Q: The target is a bacterial DNA topoisomerase I, possibly just one domain of it: MIKMGRYGKFMACSNFPDCRNTKAIVKSIGVTCPKCKEGEVVERKSKKNRIFYGCSKYPECDFISWDKPIGRDCPKCDHFLVENKKGKTTQVVCSNCDYKEEAQK

The starting binder is a nanobody: QVQLQESGGGLVQAGGSLRLSCAASGNTSSILEVGWYRQAPGKERELVAGIDGRGDIDYADSVKGRFTISRDNAKNTVYLQMNSLKPEDTAVYYCAVEMPSPYYYYGWYMYWGQGTQVTVSS

Predicted complex (target, then binder):
Amino acid sequence: MIKMGRYGKFMACSNFPDCRNTKAIVKSIGVTCPKCKEGEVVERKSKKNRIFYGCSKYPECDFISWDKPIGRDCPKCDHFLVENKKGKTTQVVCSNCDYKEEAQK
Amino acid sequence: QVQLQESGGGLVQAGGSLRLSCAASGNTSSILEVGWYRQAPGKERELVAGIDGRGDIDYADSVKGRFTISRDNAKNTVYLQMNSLKPEDTAVYYCAVEMPSPYYYYGWYMYWGQGTQVTVSS
């Protein structure tokens, strides 16, 4: 049996479909999808209520990232950069290699 | 779609060990978590161990310290090493993967393996 883990439901309001509140359900982070370069990155939650990031064009684009993409590519290997939070500090790191920088500006 | 190939089940005496394998193929890029579940006769299916894309691992209390989940990303394979097996570990063990729903941003669904029988005799 699959446990119910859907966060927030797909919340059709009481007057569906006239008030489809997909904007309140979809949390875009303002970043172009690093994989397809056409969709946007949206915040989603897993079955265990953990935040991950996916492409708005899923399932046509299967981009998934557990770390938050920042909209820039790594200067060493051309993979996308992400925020890496460790307690109170945030680094910008490459999703693929050991490149790191501080998450400012 | 994703396909799961389970192996490693069998009959073992109490105190023994088994290693289960779950090889994933097909569209594996969107897998959020891989887990081992088990179902004993007359009981509900329960999570035994899971590992997500960040490497976070969860174990059922009943198996902590005896079972270890691990991942070989080069082979797209997740393992369950089961040590110090007890008769109450007897069950069908299922590999399962969590994937995002293609229809709802809040939704998910599970793909299940065929199951492999583990029997622990005293």

Where do they meet?

A: Mainly along target strands bearing Arg44, Arg50 and Phe52, and loops bearing Ile25, Lys47, Lys48, Tyr58 and Trp66. The binder's CDR3 follows Arg44, its CDR1 reaches Phe52 and Trp66, and its acidic side chains pair with Lys48 and Arg50. Numbering is sequential along each chain, not an antibody scheme. All structures and effects here are predictions, with no binding measurements behind them.

Q: With the start as the reference, what does Pro100Thr do? This CDR3 proline rests against target Phe52 and Tyr58, and its backbone hydrogen-bonds to Tyr58.

A: It is computed to be strongly unfavorable. No reliable pose emerges, so contacts cannot explain it. Proline's ring may hold the loop in shape.

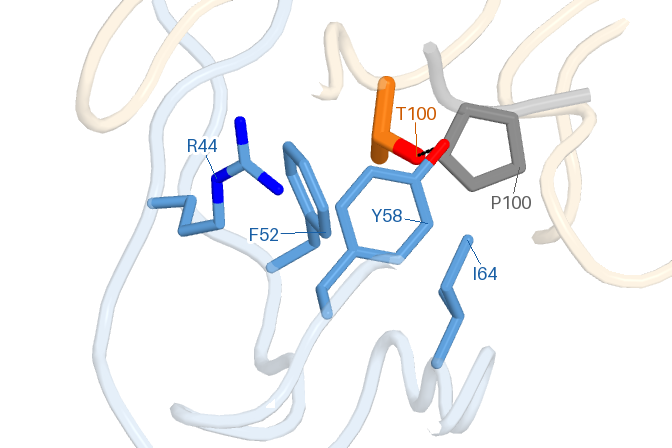
Pro100Thr with target Arg44, Phe52, Tyr58 and Ile64; close-ups show the old side chain gray, the new one orange and the target blue. These views use one predicted model apiece and draw its polar contacts as dashes; only those that persist from model to model count as bonds in the text.

Q: What about Asp56Asn + Tyr109Glu? Asp56 in CDR2 forms a salt bridge with target Arg50, while Tyr109 in CDR3 has no lasting contact.

A: This mutant is computed to be favorable and becomes the reference. Asn56 touches Arg50 without the bridge, Glu109 makes no stable contact, and binder Asp52 now meets target Trp66. The contacts offer no clear reason, and neither swap can be credited alone.

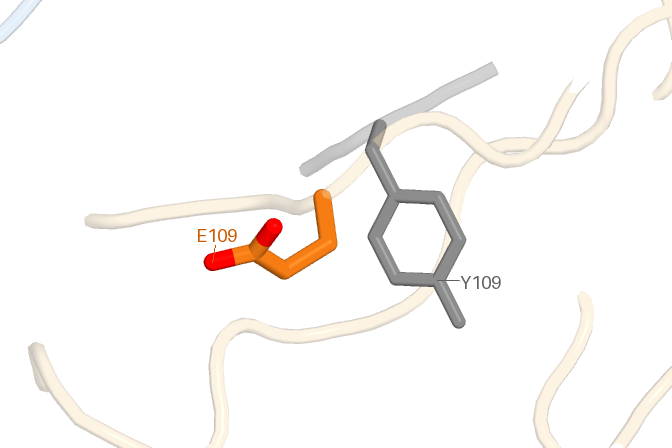
Tyr109Glu, with no target residue close enough to draw.

Q: And Gly53Val + Tyr106Met? Gly53 in CDR2 grazes target Trp66, and Tyr106 in CDR3 hydrogen-bonds to the backbone of target Ile25.

A: Together they are computed to be unfavorable. The pose moves, Met106 lies against target Lys45, and Val53 meets Trp66 while binder Asp52 loses it. Valine may crowd that spot, but either swap could be responsible.

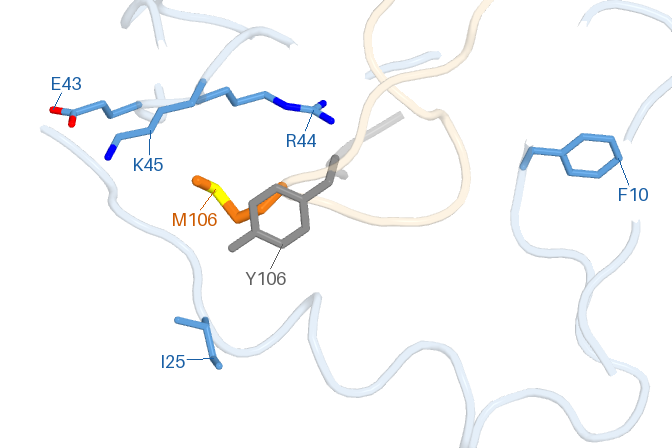
Tyr106Met with target Phe10, Ile25, Glu43, Arg44 and Lys45.

Q: Met99 in CDR3 only brushes target Tyr58. How does Met99Val fare?

A: It is computed to be neutral, so the reference stays. Valine brushes Tyr58 too, and although binder Tyr105 loses some contacts, this side chain seems to contribute little.

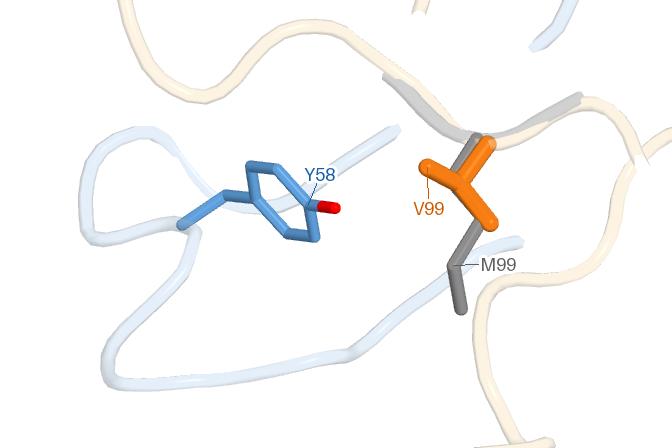
Met99Val with target Tyr58.

Q: What happens with Ser29Gln + Pro100Ala? Ser29 in CDR1 hydrogen-bonds to target Asp62, and Pro100 sits against Phe52 and Tyr58.

A: The pair is computed to be unfavorable. Alanine keeps proline's contacts, but Gln29 merely touches Asp62, and binder Ser30 loses its bond to that residue's backbone. A looser CDR3 or the lost bonds could be the cause.

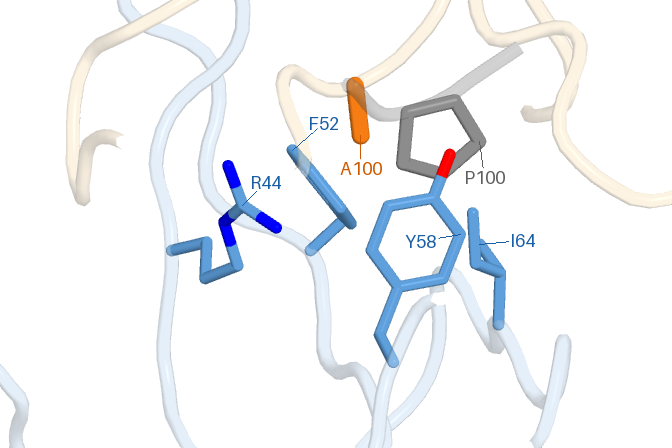
Pro100Ala with target Arg44, Phe52, Tyr58 and Ile64.

Q: And Leu32Tyr + Tyr105Ile? Leu32 in CDR1 touches target Ser46, Phe52 and Trp66. Tyr105 in CDR3 covers target Ile25, Val26, Val42 and Arg44, with hydrogen bonds to Arg44 and the backbones of Lys27 and Glu43.

A: The combination is computed to be unfavorable. Tyr32 adds a bond to the target's Lys47 backbone, but binder Glu98 loses its own, and binder Asp58 loses its salt bridge to Lys48. Ile105 gives up Ile25, Lys27 and Glu43. Crowding at 32 and shorter reach at 105 are both plausible.

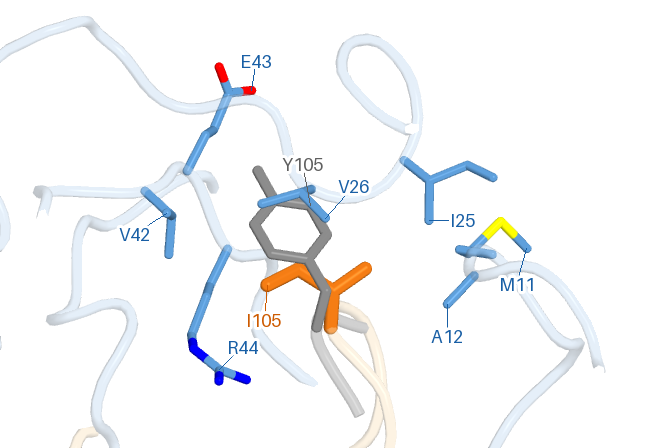
Tyr105Ile with target Ile25, Val26, Val42, Glu43 and Arg44.

Q: Ser30 in CDR1 touches target Tyr58 and bonds to the Asp62 backbone. What does Ser30Val do?

A: The computed effect is negligible. Valine nestles against Tyr58, Asp62 and Ile64, and binder Asn27 gains a bond to Asp62, perhaps offsetting the lost one.

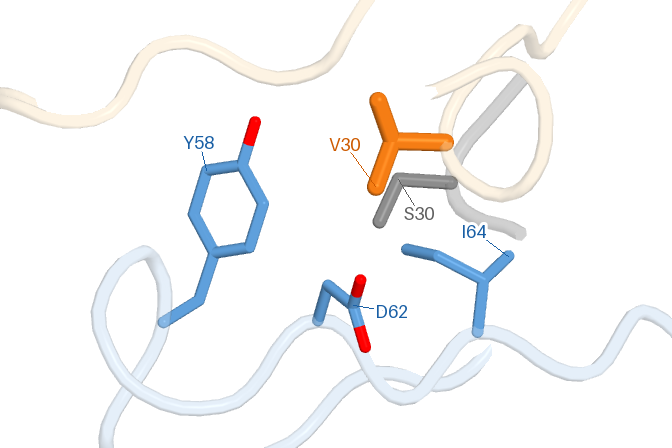
Ser30Val with target Tyr58, Asp62 and Ile64.

Q: What about Trp108Tyr, where the CDR3 tryptophan lies against target Tyr7 and Lys47?

A: It is computed to be neutral. Tyrosine keeps Lys47 and loses Tyr7, suggesting that a smaller ring suffices.

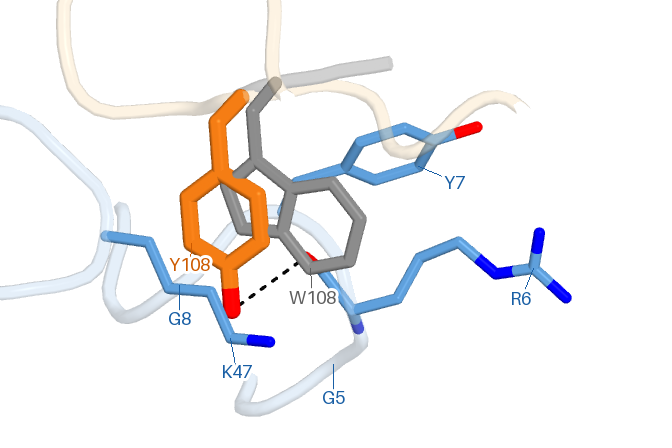
Trp108Tyr with target Arg6, Tyr7 and Lys47.

Q: How does Pro100Glu fare in proline's place against target Phe52 and Tyr58?

A: This swap is computed to be strongly unfavorable. Glutamate keeps those contacts, reaches target Ile64 and forms a salt bridge with Arg44, but the pose shifts and binder Ser30 loses Tyr58 and Asp62. The bridge probably cannot repay putting a flexible, charged side chain among hydrophobic ones.

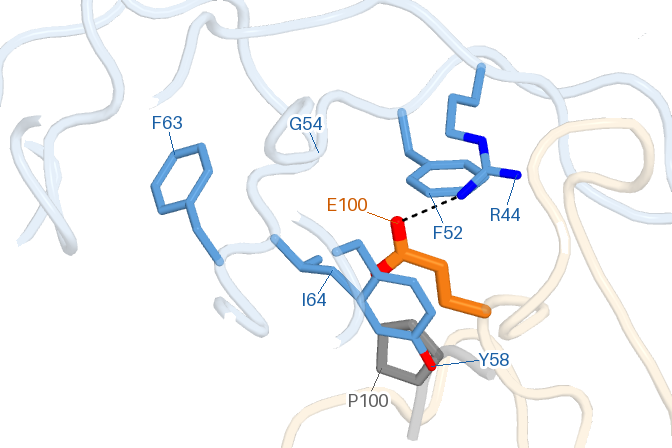
Pro100Glu with target Arg44, Phe52, Tyr58 and Ile64.

Q: Asn56 leans on target Arg50. What does Asn56Gln change?

A: It is computed to make little difference. Glutamine leans on Arg50 too, so either amide seems to fit.

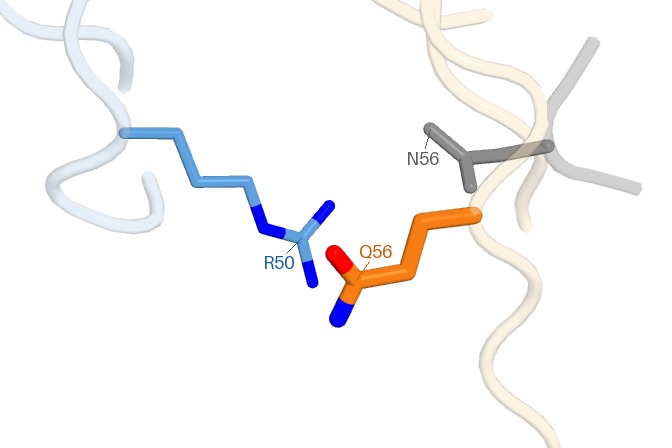
Asn56Gln with target Arg50.

Q: And Gly107Ala, where the CDR3 backbone hydrogen-bonds to target Arg44?

A: The mutant is computed to be neutral. That bond persists, while binder Tyr105 trades its bonds to target Lys27 and Glu43 for one to the Ser56 backbone. There appears to be room for a methyl group.

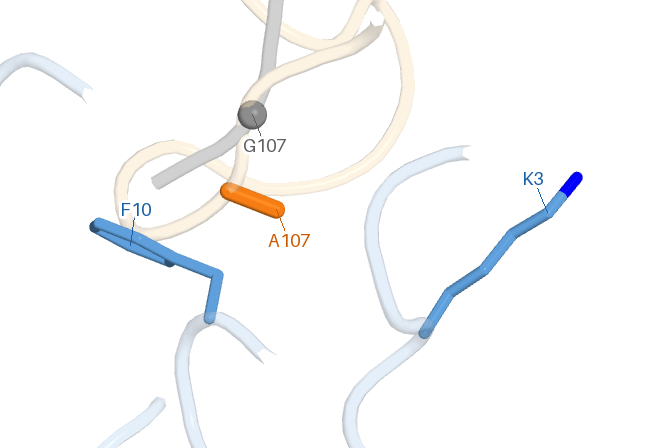
Gly107Ala with target Lys3 and Phe10.

Q: What about Tyr105Trp + Trp108Phe? Tyr105 spans the patch around target Val26 and Val42, and Trp108 touches Tyr7 and Lys47.

A: Their joint effect is computed to be neutral. In a shifted pose, Trp105 covers target Lys23, Ala24, Val26 and Arg44 and keeps its backbone bond to Arg44, while Phe108 retains Lys47. Broad aromatic contact may matter more than tyrosine's hydroxyl.

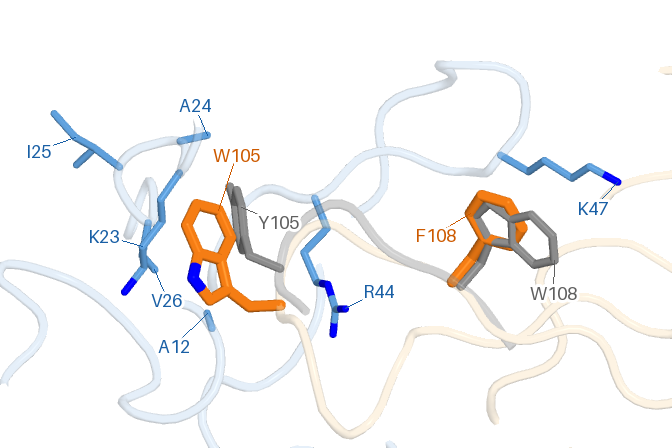
Tyr105Trp + Trp108Phe with target Lys23, Ala24, Val26, Arg44 and Lys47.

Q: Pro102 in CDR3 rests on target Pro59. What happens with Pro102Leu?

A: It is computed to be unfavorable. Leucine touches both Pro59 and Tyr58, yet binder Tyr105 loses target Lys27, Val42 and Glu43. Proline's stiffness may be worth more than the added contact.

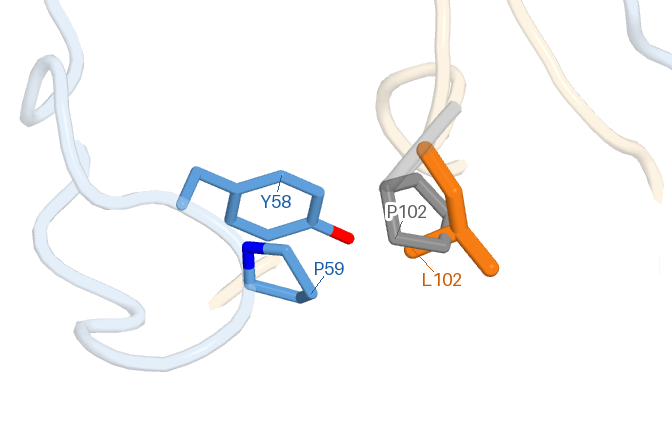
Pro102Leu with target Tyr58 and Pro59.

Q: And Tyr104Phe + Tyr106Phe in CDR3? Tyr104 bonds through its backbone to target Arg44, and Tyr106 to the target's Ile25 backbone.

A: Removing both hydroxyls is computed to be neutral. Phe104 keeps its bond and meets target Tyr7, while Phe106 touches Ile25 without bonding. Neither hydroxyl appears essential.

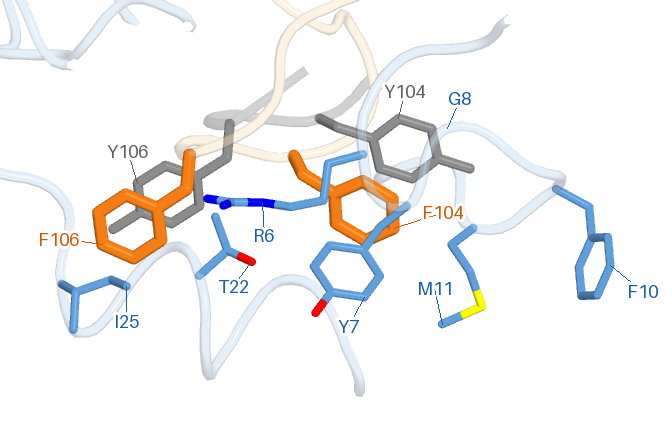
Tyr104Phe + Tyr106Phe with target Tyr7, Phe10 and Ile25.

Q: What does Pro100Asn + Tyr103Leu do? Pro100 contacts target Phe52 and Tyr58, and Tyr103 in CDR3 touches target Arg20.

A: This pair is computed to be strongly unfavorable. Asn100 keeps proline's contacts and bonds to target Arg44, which Leu103 only grazes. The pose moves, binder Tyr104 loses its Arg44 bond, and Ser30 lets go of Tyr58 and Asp62. Earlier mutants make losing proline the likelier cause, though Leu103 may contribute.

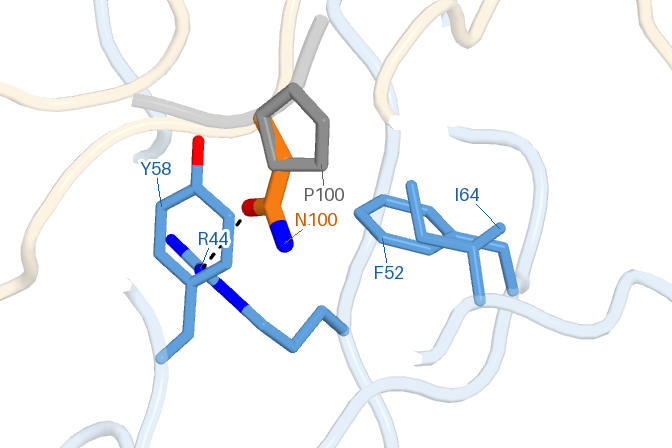
Pro100Asn with target Arg44, Phe52, Tyr58 and Ile64.

Q: How about Tyr106Arg, replacing the tyrosine that bonds to the target's Ile25 backbone?

A: It is computed to be neutral. The pose shifts, and the backbones of Arg106 and binder Tyr103 bond to target Arg44, while binder Asp52 and Asn56 lose contacts with Trp66 and Arg50. The gains and losses may cancel.

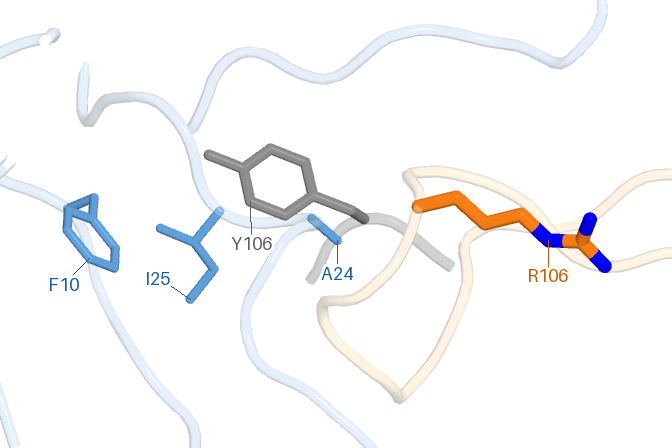
Tyr106Arg with target Phe10, Ala24 and Ile25.

Q: And Pro100Met, at the contact with target Phe52 and Tyr58?

A: The swap is computed to be unfavorable. Methionine keeps both and adds target Ile64, but the pose moves and binder Ser30 and Tyr105 each lose a hydrogen bond. It costs less than threonine or glutamate, suggesting that nonpolar character helps but cannot replace the ring.

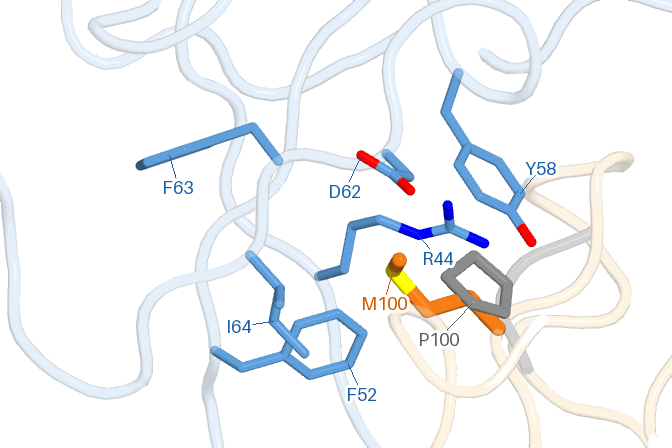
Pro100Met with target Phe52, Tyr58, Asp62 and Ile64.

Q: What does Tyr106Glu do, in place of the tyrosine bonded to the target's Ile25 backbone?

A: It is computed to be favorable and becomes the reference. Glutamate touches target Ala24, the Ile25 bond goes, and binder Ser29 loses its bond to Asp62. No salt bridge forms at 106, so the contacts leave the gain unexplained. Negative charge may suit this lysine- and arginine-rich target, although arginine here carried no clear penalty.

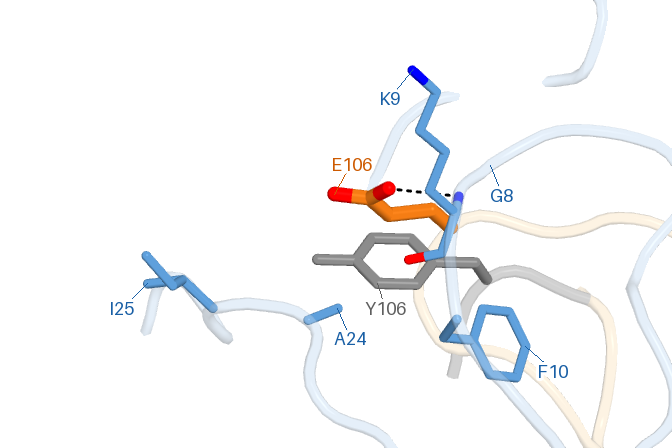
Tyr106Glu with target Lys9, Phe10, Ala24 and Ile25.

Q: Which design comes out best overall?

A: Asp56Asn + Tyr106Glu + Tyr109Glu, computed to be favorable over the start, with moderate confidence in its predicted interface: QVQLQESGGGLVQAGGSLRLSCAASGNTSSILEVGWYRQAPGKERELVAGIDGRGNIDYADSVKGRFTISRDNAKNTVYLQMNSLKPEDTAVYYCAVEMPSPYYYEGWEMYWGQGTQVTVSS

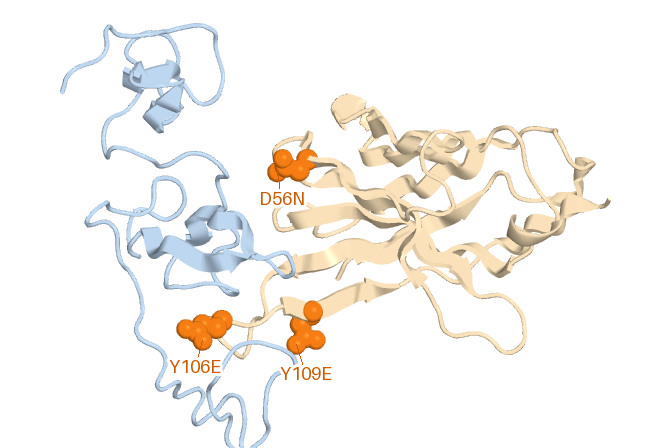
The final complex, with the target pale blue, the binder pale orange and side chains differing from the start as orange spheres.

Q: What does this target want from a binder?

A: The predictions favor proline at binder position 100, against target Phe52 and Tyr58, and at 102, against Pro59. The neighboring CDR3 backbone bonds to target Arg44, and a large aromatic at 105 covers the Val26 patch. Leu32 meets Phe52 and Trp66, though it was never changed alone.

Binder Glu33, Asp52 and Asp58 pair with target Lys48 and Arg50, and binder Arg54 with Asp67, but no swap tests these. Glutamate is favored at 106, while the support for Asn56 and Glu109 is joint. Positions 30, 99, 104 and 107 tolerate modest swaps, and 108 accepts smaller aromatics.

The predictions argue against replacing either proline, above all with a polar or charged residue at 100, even when the replacement adds contacts. Extra bulk at 32 or 53 and a smaller residue at 105 also warrant caution, although that evidence comes only from paired swaps.